# Substitutions in a minibinder against acylphosphatase

The target is an acylphosphatase from Lactobacillaceae.

Target sequence: MAAVSLEVYGIVQGVGFRYTTKILADQIGIVGKVLNRSDGSVYIEAQGPSEKLAAFIEGVKASPSPAGRVDRVAIHSIPENSYTRFNVMYE

Starting binder sequence: SMSEQERRDEREIIPQLYELAAIQNRAQELARRIRRLEREGKGGSEEARALRAQYEQVEREIEKREAERWEVVSRWMRGRVRRILARL

Here is the predicted structure of the unmutated complex.
Amino acid sequence: MAAVSLEVYGIVQGVGFRYTTKILADQIGIVGKVLNRSDGSVYIEAQGPSEKLAAFIEGVKASPSPAGRVDRVAIHSIPENSYTRFNVMYE
Amino acid sequence: SMSEQERRDEREIIPQLYELAAIQNRAQELARRIRRLEREGKGGSEEARALRAQYEQVEREIEKREAERWEVVSRWMRGRVRRILARL
């Protein structure tokens, strides 16, 4: 089990990014959260086995939304949290 | 690498994703307005009650649209996930 935060920049708001990120997370088996930030970025916390996290990160980098485009992702290790599912949230 | 079915699915879901995002932004704006009234001590006001009713209606619309699109988006995503896993 590991946990990361992802700060996602690009054309990532207004394109269904949060919804498709949840579907990606659920299909890979990742728990956590996703939300829009006021600076136009998307913030994600993702928790799961390391191999599943690697797959999730690759899915995010390629943009889970076919309408979006990811230009850059900043990734940091974070402490595990008590997540039981993957949720779309508000800032 | 995408199949013809996946390309068709992608064309179908893109406009739906724009529409869903717009509705979600509406919900977010309503939530911000409700929180502001609550901070101002007006959480019990008629204005706050009306905004909560609008918020609940928008949330039901979001859930309905997500459910209606779930099969197509999930099928499209499975192809994406399969290709990711094959490369790792």

All structures and binding outcomes here come from computed models of the complex rather than from measurements.

## Round 1: Trp76Tyr

With Trp76Tyr in the binder, predicted affinity is essentially unaltered. Trp76, on helix 2, rests against the target's loop residues Pro64 and Pro66, whereas the smaller tyrosine reaches only Pro66. Gains elsewhere, including packing against target Tyr90, may offset the loss. The starting design remains the running best.

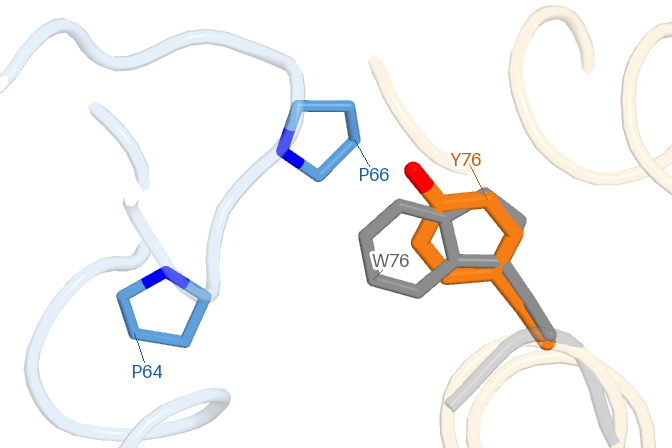
Binder Trp76Tyr beside target Pro64 and Pro66, with the old side chain gray, the new one orange and target residues blue. Dashes in these pictures mark polar contacts in a single prediction; only those that persist from model to model count as bonds in the text.

## Round 2: Ile84Ser

The substitution Ile84Ser leaves the binder's modelled hold neither tighter nor looser. Late in helix 2, isoleucine lies against target Ala55 and Glu58. Serine instead hydrogen-bonds to the backbone of target Ala55 and Gly59, apparently a fair exchange for the lost packing. Ile84 is retained.

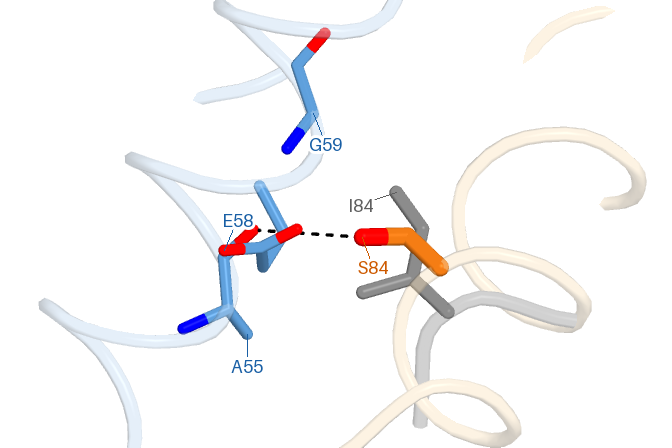
Binder Ile84Ser with target Ala55, Glu58 and Gly59.

## Round 3: Leu17Asp

Leu17Asp amounts to a large predicted setback. Leu17, on binder helix 1, nestles among target Gly16, Tyr19, Thr20 and Pro66, while aspartate finds no stable contact. Neighbouring binder Tyr18 also parts from target Ala67. A carboxylate is costly to remove from water, which probably makes it a poor occupant of this largely nonpolar site. Leucine stays.

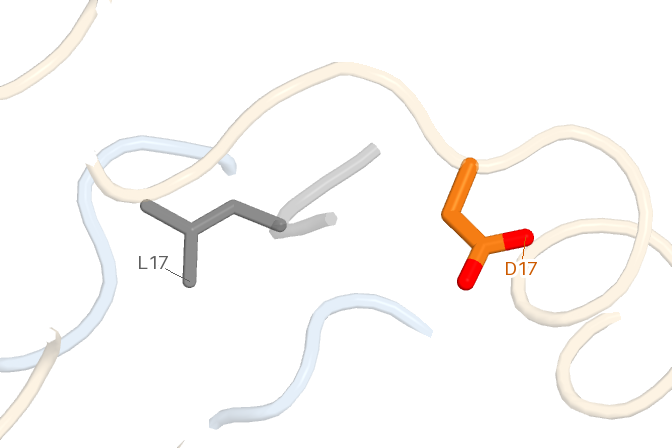
Binder Leu17Asp, with the old binder overlaid on the new pose and no target residue near enough to draw.

## Round 4: Tyr18Thr

The Tyr18Thr variant is expected to bind on par with the running best. On helix 1, the binder's tyrosine covers target Val15 and Ala67; threonine only grazes target Gly14 and Ala67. The ring therefore seems to contribute little despite lying at the interface. The substitution is not kept.

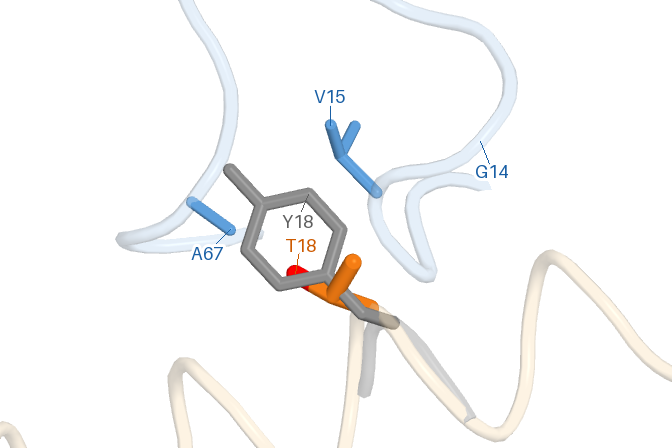
Binder Tyr18Thr near target Gly14, Val15 and Ala67.

## Round 5: Ile84Asn

In a word, the prediction for Ile84Asn is neutral. Asparagine gives up the isoleucine's packing against target Ala55 and Glu58 and merely brushes Glu58 and Gly59. Together with the serine result, this suggests that binder position 84 does not require a hydrophobic side chain. The running best is unchanged.

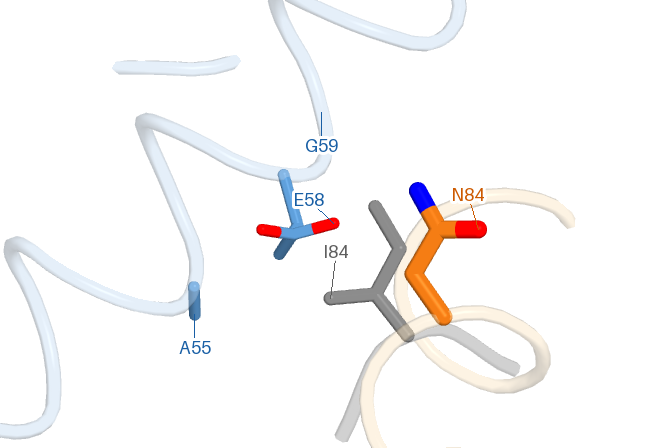
Binder Ile84Asn facing target Ala55, Glu58 and Gly59.

## Round 6: Leu17Tyr

After Leu17Tyr, binding is reduced, at least in the model. Tyrosine keeps the leucine's contacts with target Gly16 and Thr20 and adds Val15, but loses Tyr19 and Pro66. The long, flat ring may fit this site less well than branched leucine. A new salt bridge from binder Arg87 to target Glu58 does not rescue the variant, which is dropped.

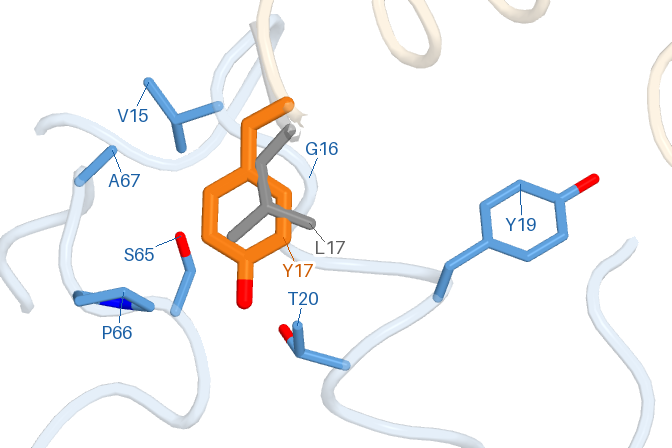
Binder Leu17Tyr among target residues including Val15, Gly16, Tyr19, Thr20 and Pro66.

## Round 7: Leu17Asn

Predicted affinity is compromised by Leu17Asn. Asparagine sits against target Val15 and Gly16 and hydrogen-bonds to Ser65 and the Val15 backbone, but the leucine's packing with target Tyr19, Thr20 and Pro66 disappears. The neutral amide does less harm than aspartate, yet its hydrogen bonds seem unable to replace a well-fitted nonpolar side chain. Leu17 is retained.

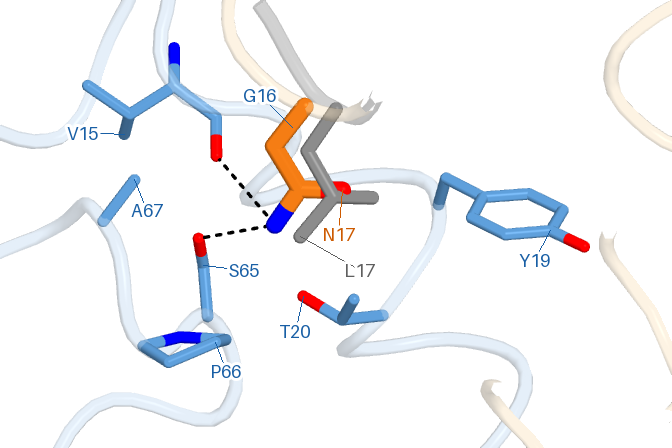
Binder Leu17Asn among target residues including Val15, Gly16, Tyr19, Thr20, Ser65 and Pro66.

## Round 8: Met2Leu + Tyr18Ile

Met2Leu + Tyr18Ile has little effect on the computed hold. Binder position 2, in the N-terminal loop, makes no lasting contact with the target as either residue. At binder position 18, isoleucine preserves the contact with target Ala67 but not Val15, consistent with the tolerance seen for threonine. Neither substitution is carried forward.

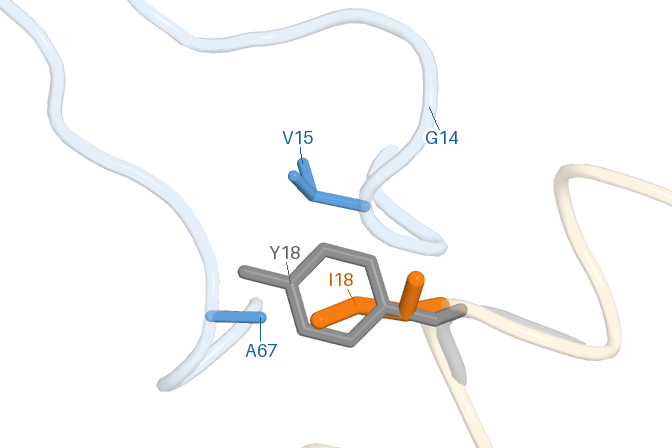
Binder Tyr18Ile near target Gly14, Val15 and Ala67.

## Round 9: Met77Arg

For Met77Arg, the predicted result is a severe setback. From binder helix 2, methionine fits among target Thr20, Ile23, Leu24, Gln27 and Pro64. Arginine retains only Ile23 and Pro64, adding a hydrogen bond to the latter's backbone. Nearby, binder Arg78 loses its backbone hydrogen bond with target Gln27, and binder Val81 leaves target Ile28. The likely cause is a charged group intruding on a hydrophobic patch. Methionine stays.

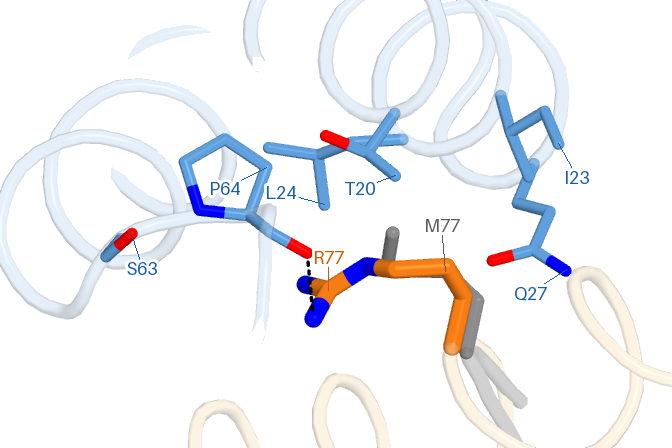
Binder Met77Arg with target Thr20, Ile23, Leu24, Gln27, Ser63 and Pro64.

## Round 10: Ala21Leu

The Ala21Leu variant is expected to bind more loosely than the running best. Alanine on binder helix 1 lies against the target's loop at Gly14 and Val15; leucine, though larger, contacts only Gly14. The helix probably approaches this loop too closely to accommodate extra bulk. Ala21 is kept.

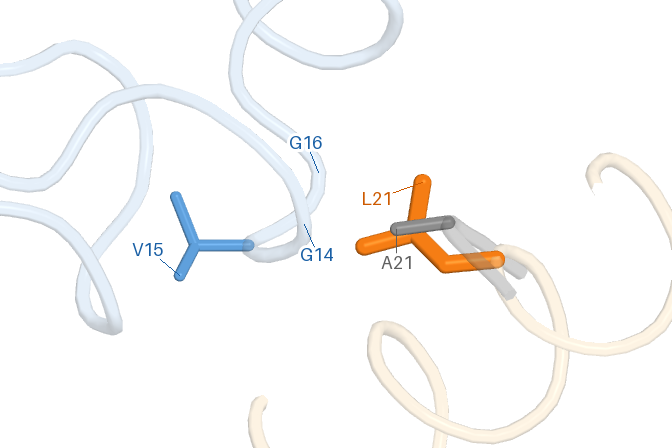
Binder Ala21Leu beside target Gly14, Val15 and Gly16.

## Round 11: Ser74Ile

One word sums up the modelled effect of Ser74Ile: neutral. This helix 2 position keeps its backbone hydrogen bond with target Gln27 and gains packing against target Ile23. However, binder Val73 loses its own contact with Ile23, so one neighbour may simply be replacing another. The substitution is set aside.

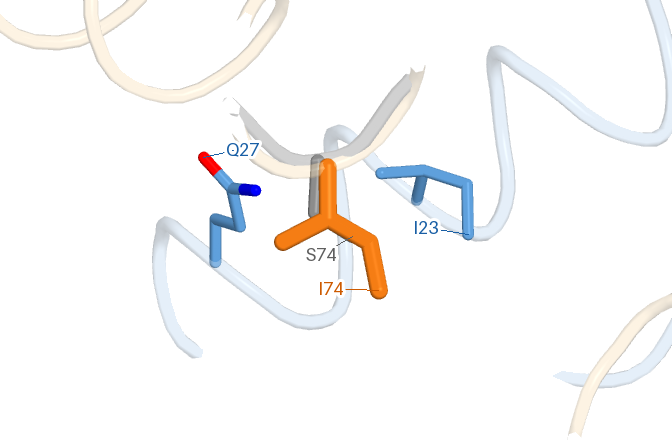
Binder Ser74Ile with target Ile23 and Gln27.

## Round 12: Gln24Trp

Binding after Gln24Trp appears unchanged in the prediction. Glutamine on binder helix 1 only skims target Arg18 and Tyr90, while tryptophan spreads over both and reaches Val88. Meanwhile, binder Glu59 loses its hydrogen bond to target Tyr90. More contact from a side chain need not mean a better interface overall, and Gln24 remains.

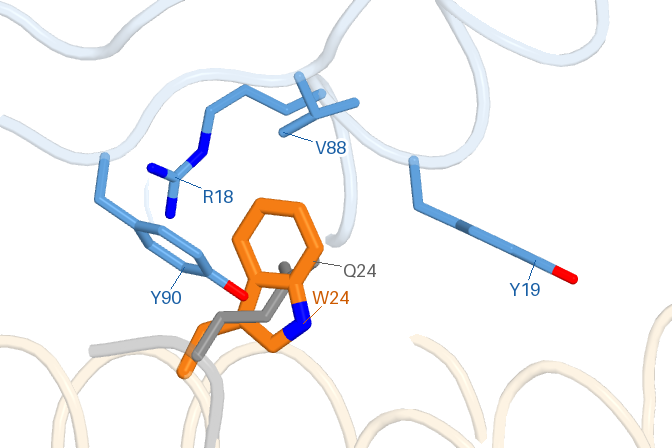
Binder Gln24Trp with target Arg18, Tyr19, Val88 and Tyr90.

## Round 13: Leu85Tyr

With Leu85Tyr, predicted affinity is improved. Near the end of binder helix 2, leucine scarcely reaches target Ala55, whereas tyrosine settles against it, plausibly because the longer side chain spans the gap. Binder Ile84 also gains target Gly59, and binder Ala27 and Tyr55 meet target Tyr90, although binder Leu88 leaves target Ala54. Those Tyr90 contacts also arise in variants that bring no benefit, so the local packing is the likelier explanation. This design becomes the running best.

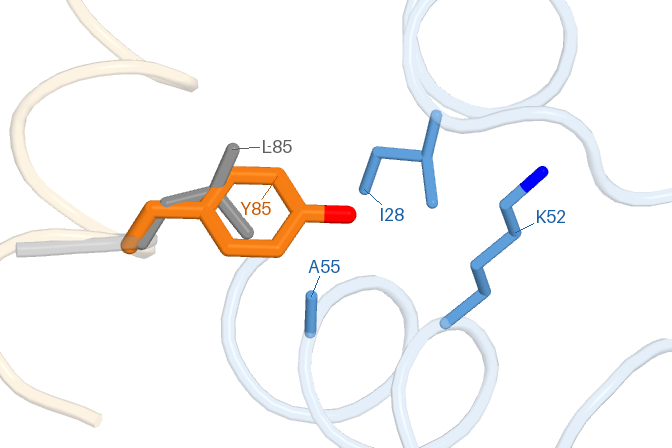
Binder Leu85Tyr near target Ile28, Lys52 and Ala55.

## Round 14: Arg69Met + Arg80Phe

Arg69Met + Arg80Phe tightens the binder's modelled hold. Both positions lie on helix 2. Arg69 makes only glancing contact with target Tyr19, while methionine packs against it. Arg80 hydrogen-bonds to the backbone of target Ser63; phenylalanine instead lodges among target Leu24, Gly59, Ala62, Ser63 and Pro64, extending the nonpolar cluster around binder Met77. Among other shifts, binder Gln24 replaces Asn25 as a hydrogen-bond partner of target Arg18.

Exchanging charged side chains for hydrophobic packing probably explains the gain, but neither substitution can be credited alone. Both join Tyr85 in the running best.

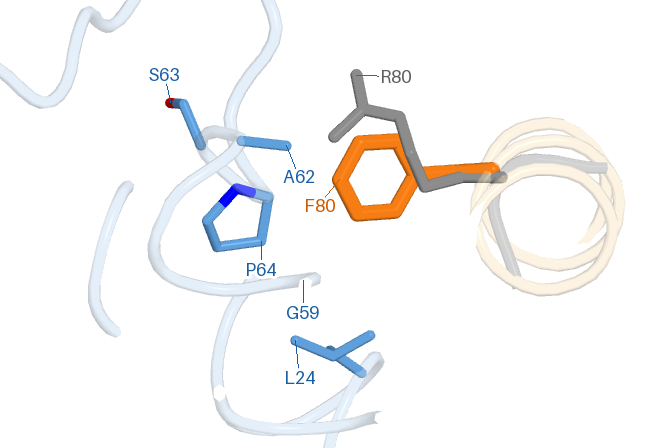
Binder Arg80Phe among target Leu24, Gly59, Ala62, Ser63 and Pro64.

## Round 15: Gln28Asp

Gln28Asp amounts to a predicted improvement. Glutamine on binder helix 1 hardly engages target Glu91. Aspartate forms a salt bridge with target Arg18, rests against Tyr90 and hydrogen-bonds to the Glu91 backbone. Binder Arg32 also bonds to that backbone, while binder Gln24 gives up its bond to target Arg18. Here the carboxylate has a positive partner, which probably helps repay the cost of leaving water. Asp28 is carried forward.

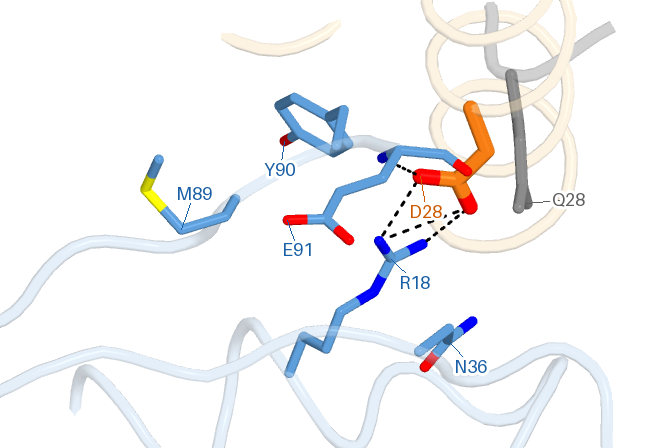
Binder Gln28Asp with target Arg18, Asn36, Met89, Tyr90 and Glu91.

## Round 16: Met69Trp

The Met69Trp variant is expected to bind about as well as the running best. Methionine lies against target Tyr19, but tryptophan makes no persistent target contact. Elsewhere, binder Leu17 regains target Tyr19 and binder Val73 loses target Ile23. The methionine's packing thus seems dispensable, hinting, without proof, that Phe80 matters more in round 14. Met69 is retained.

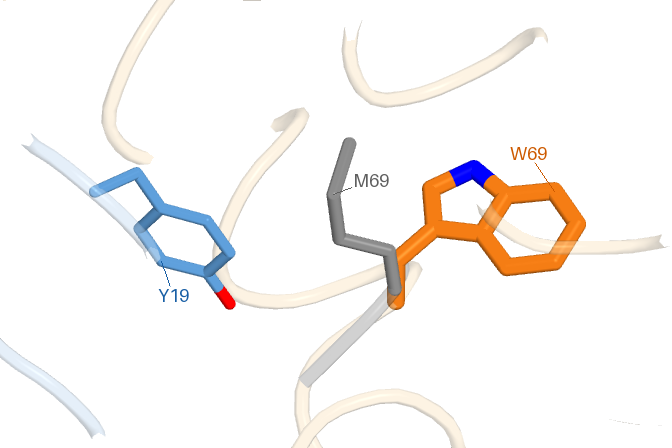
Binder Met69Trp with target Tyr19.

## Final design: Gln28Asp + Arg69Met + Arg80Phe + Leu85Tyr

The best design overall is that of round 15. Its predicted binding is far better than that of the start, and its interface is modelled with confidence.

Final binder sequence: SMSEQERRDEREIIPQLYELAAIQNRADELARRIRRLEREGKGGSEEARALRAQYEQVEREIEKREAEMWEVVSRWMRGFVRRIYARL

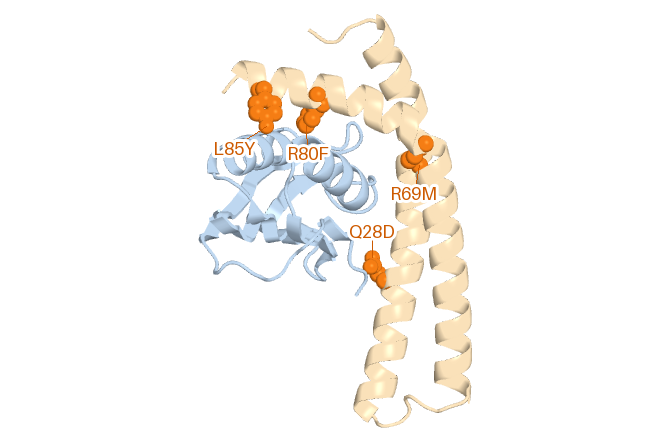
The final complex, with the target pale blue, the binder pale orange and the side chains of Asp28, Met69, Phe80 and Tyr85 as orange spheres.

## What this target wants from a binder

The predictions favor well-fitted hydrophobic anchors: binder Leu17 against target Gly16, Thr20 and Pro66, and binder Met77 against the patch around target Ile23, Leu24 and Pro64. They favor extending this packing along helix 2, with tyrosine at 85 over target Ala55 and phenylalanine at 80, although the latter is introduced only together with Met69. On helix 1, they favor a small residue at 21 and an aspartate at 28 to pair with target Arg18.

Binder positions 18, 24, 74, 76 and 84 tolerate the replacements tried, without predicted benefit. The models argue against charge at either anchor, a polar amide or bulky tyrosine at 17, and extra bulk at 21. Charge appears useful where the target offers a complementary partner, while the nonpolar sites call for side chains of matching shape.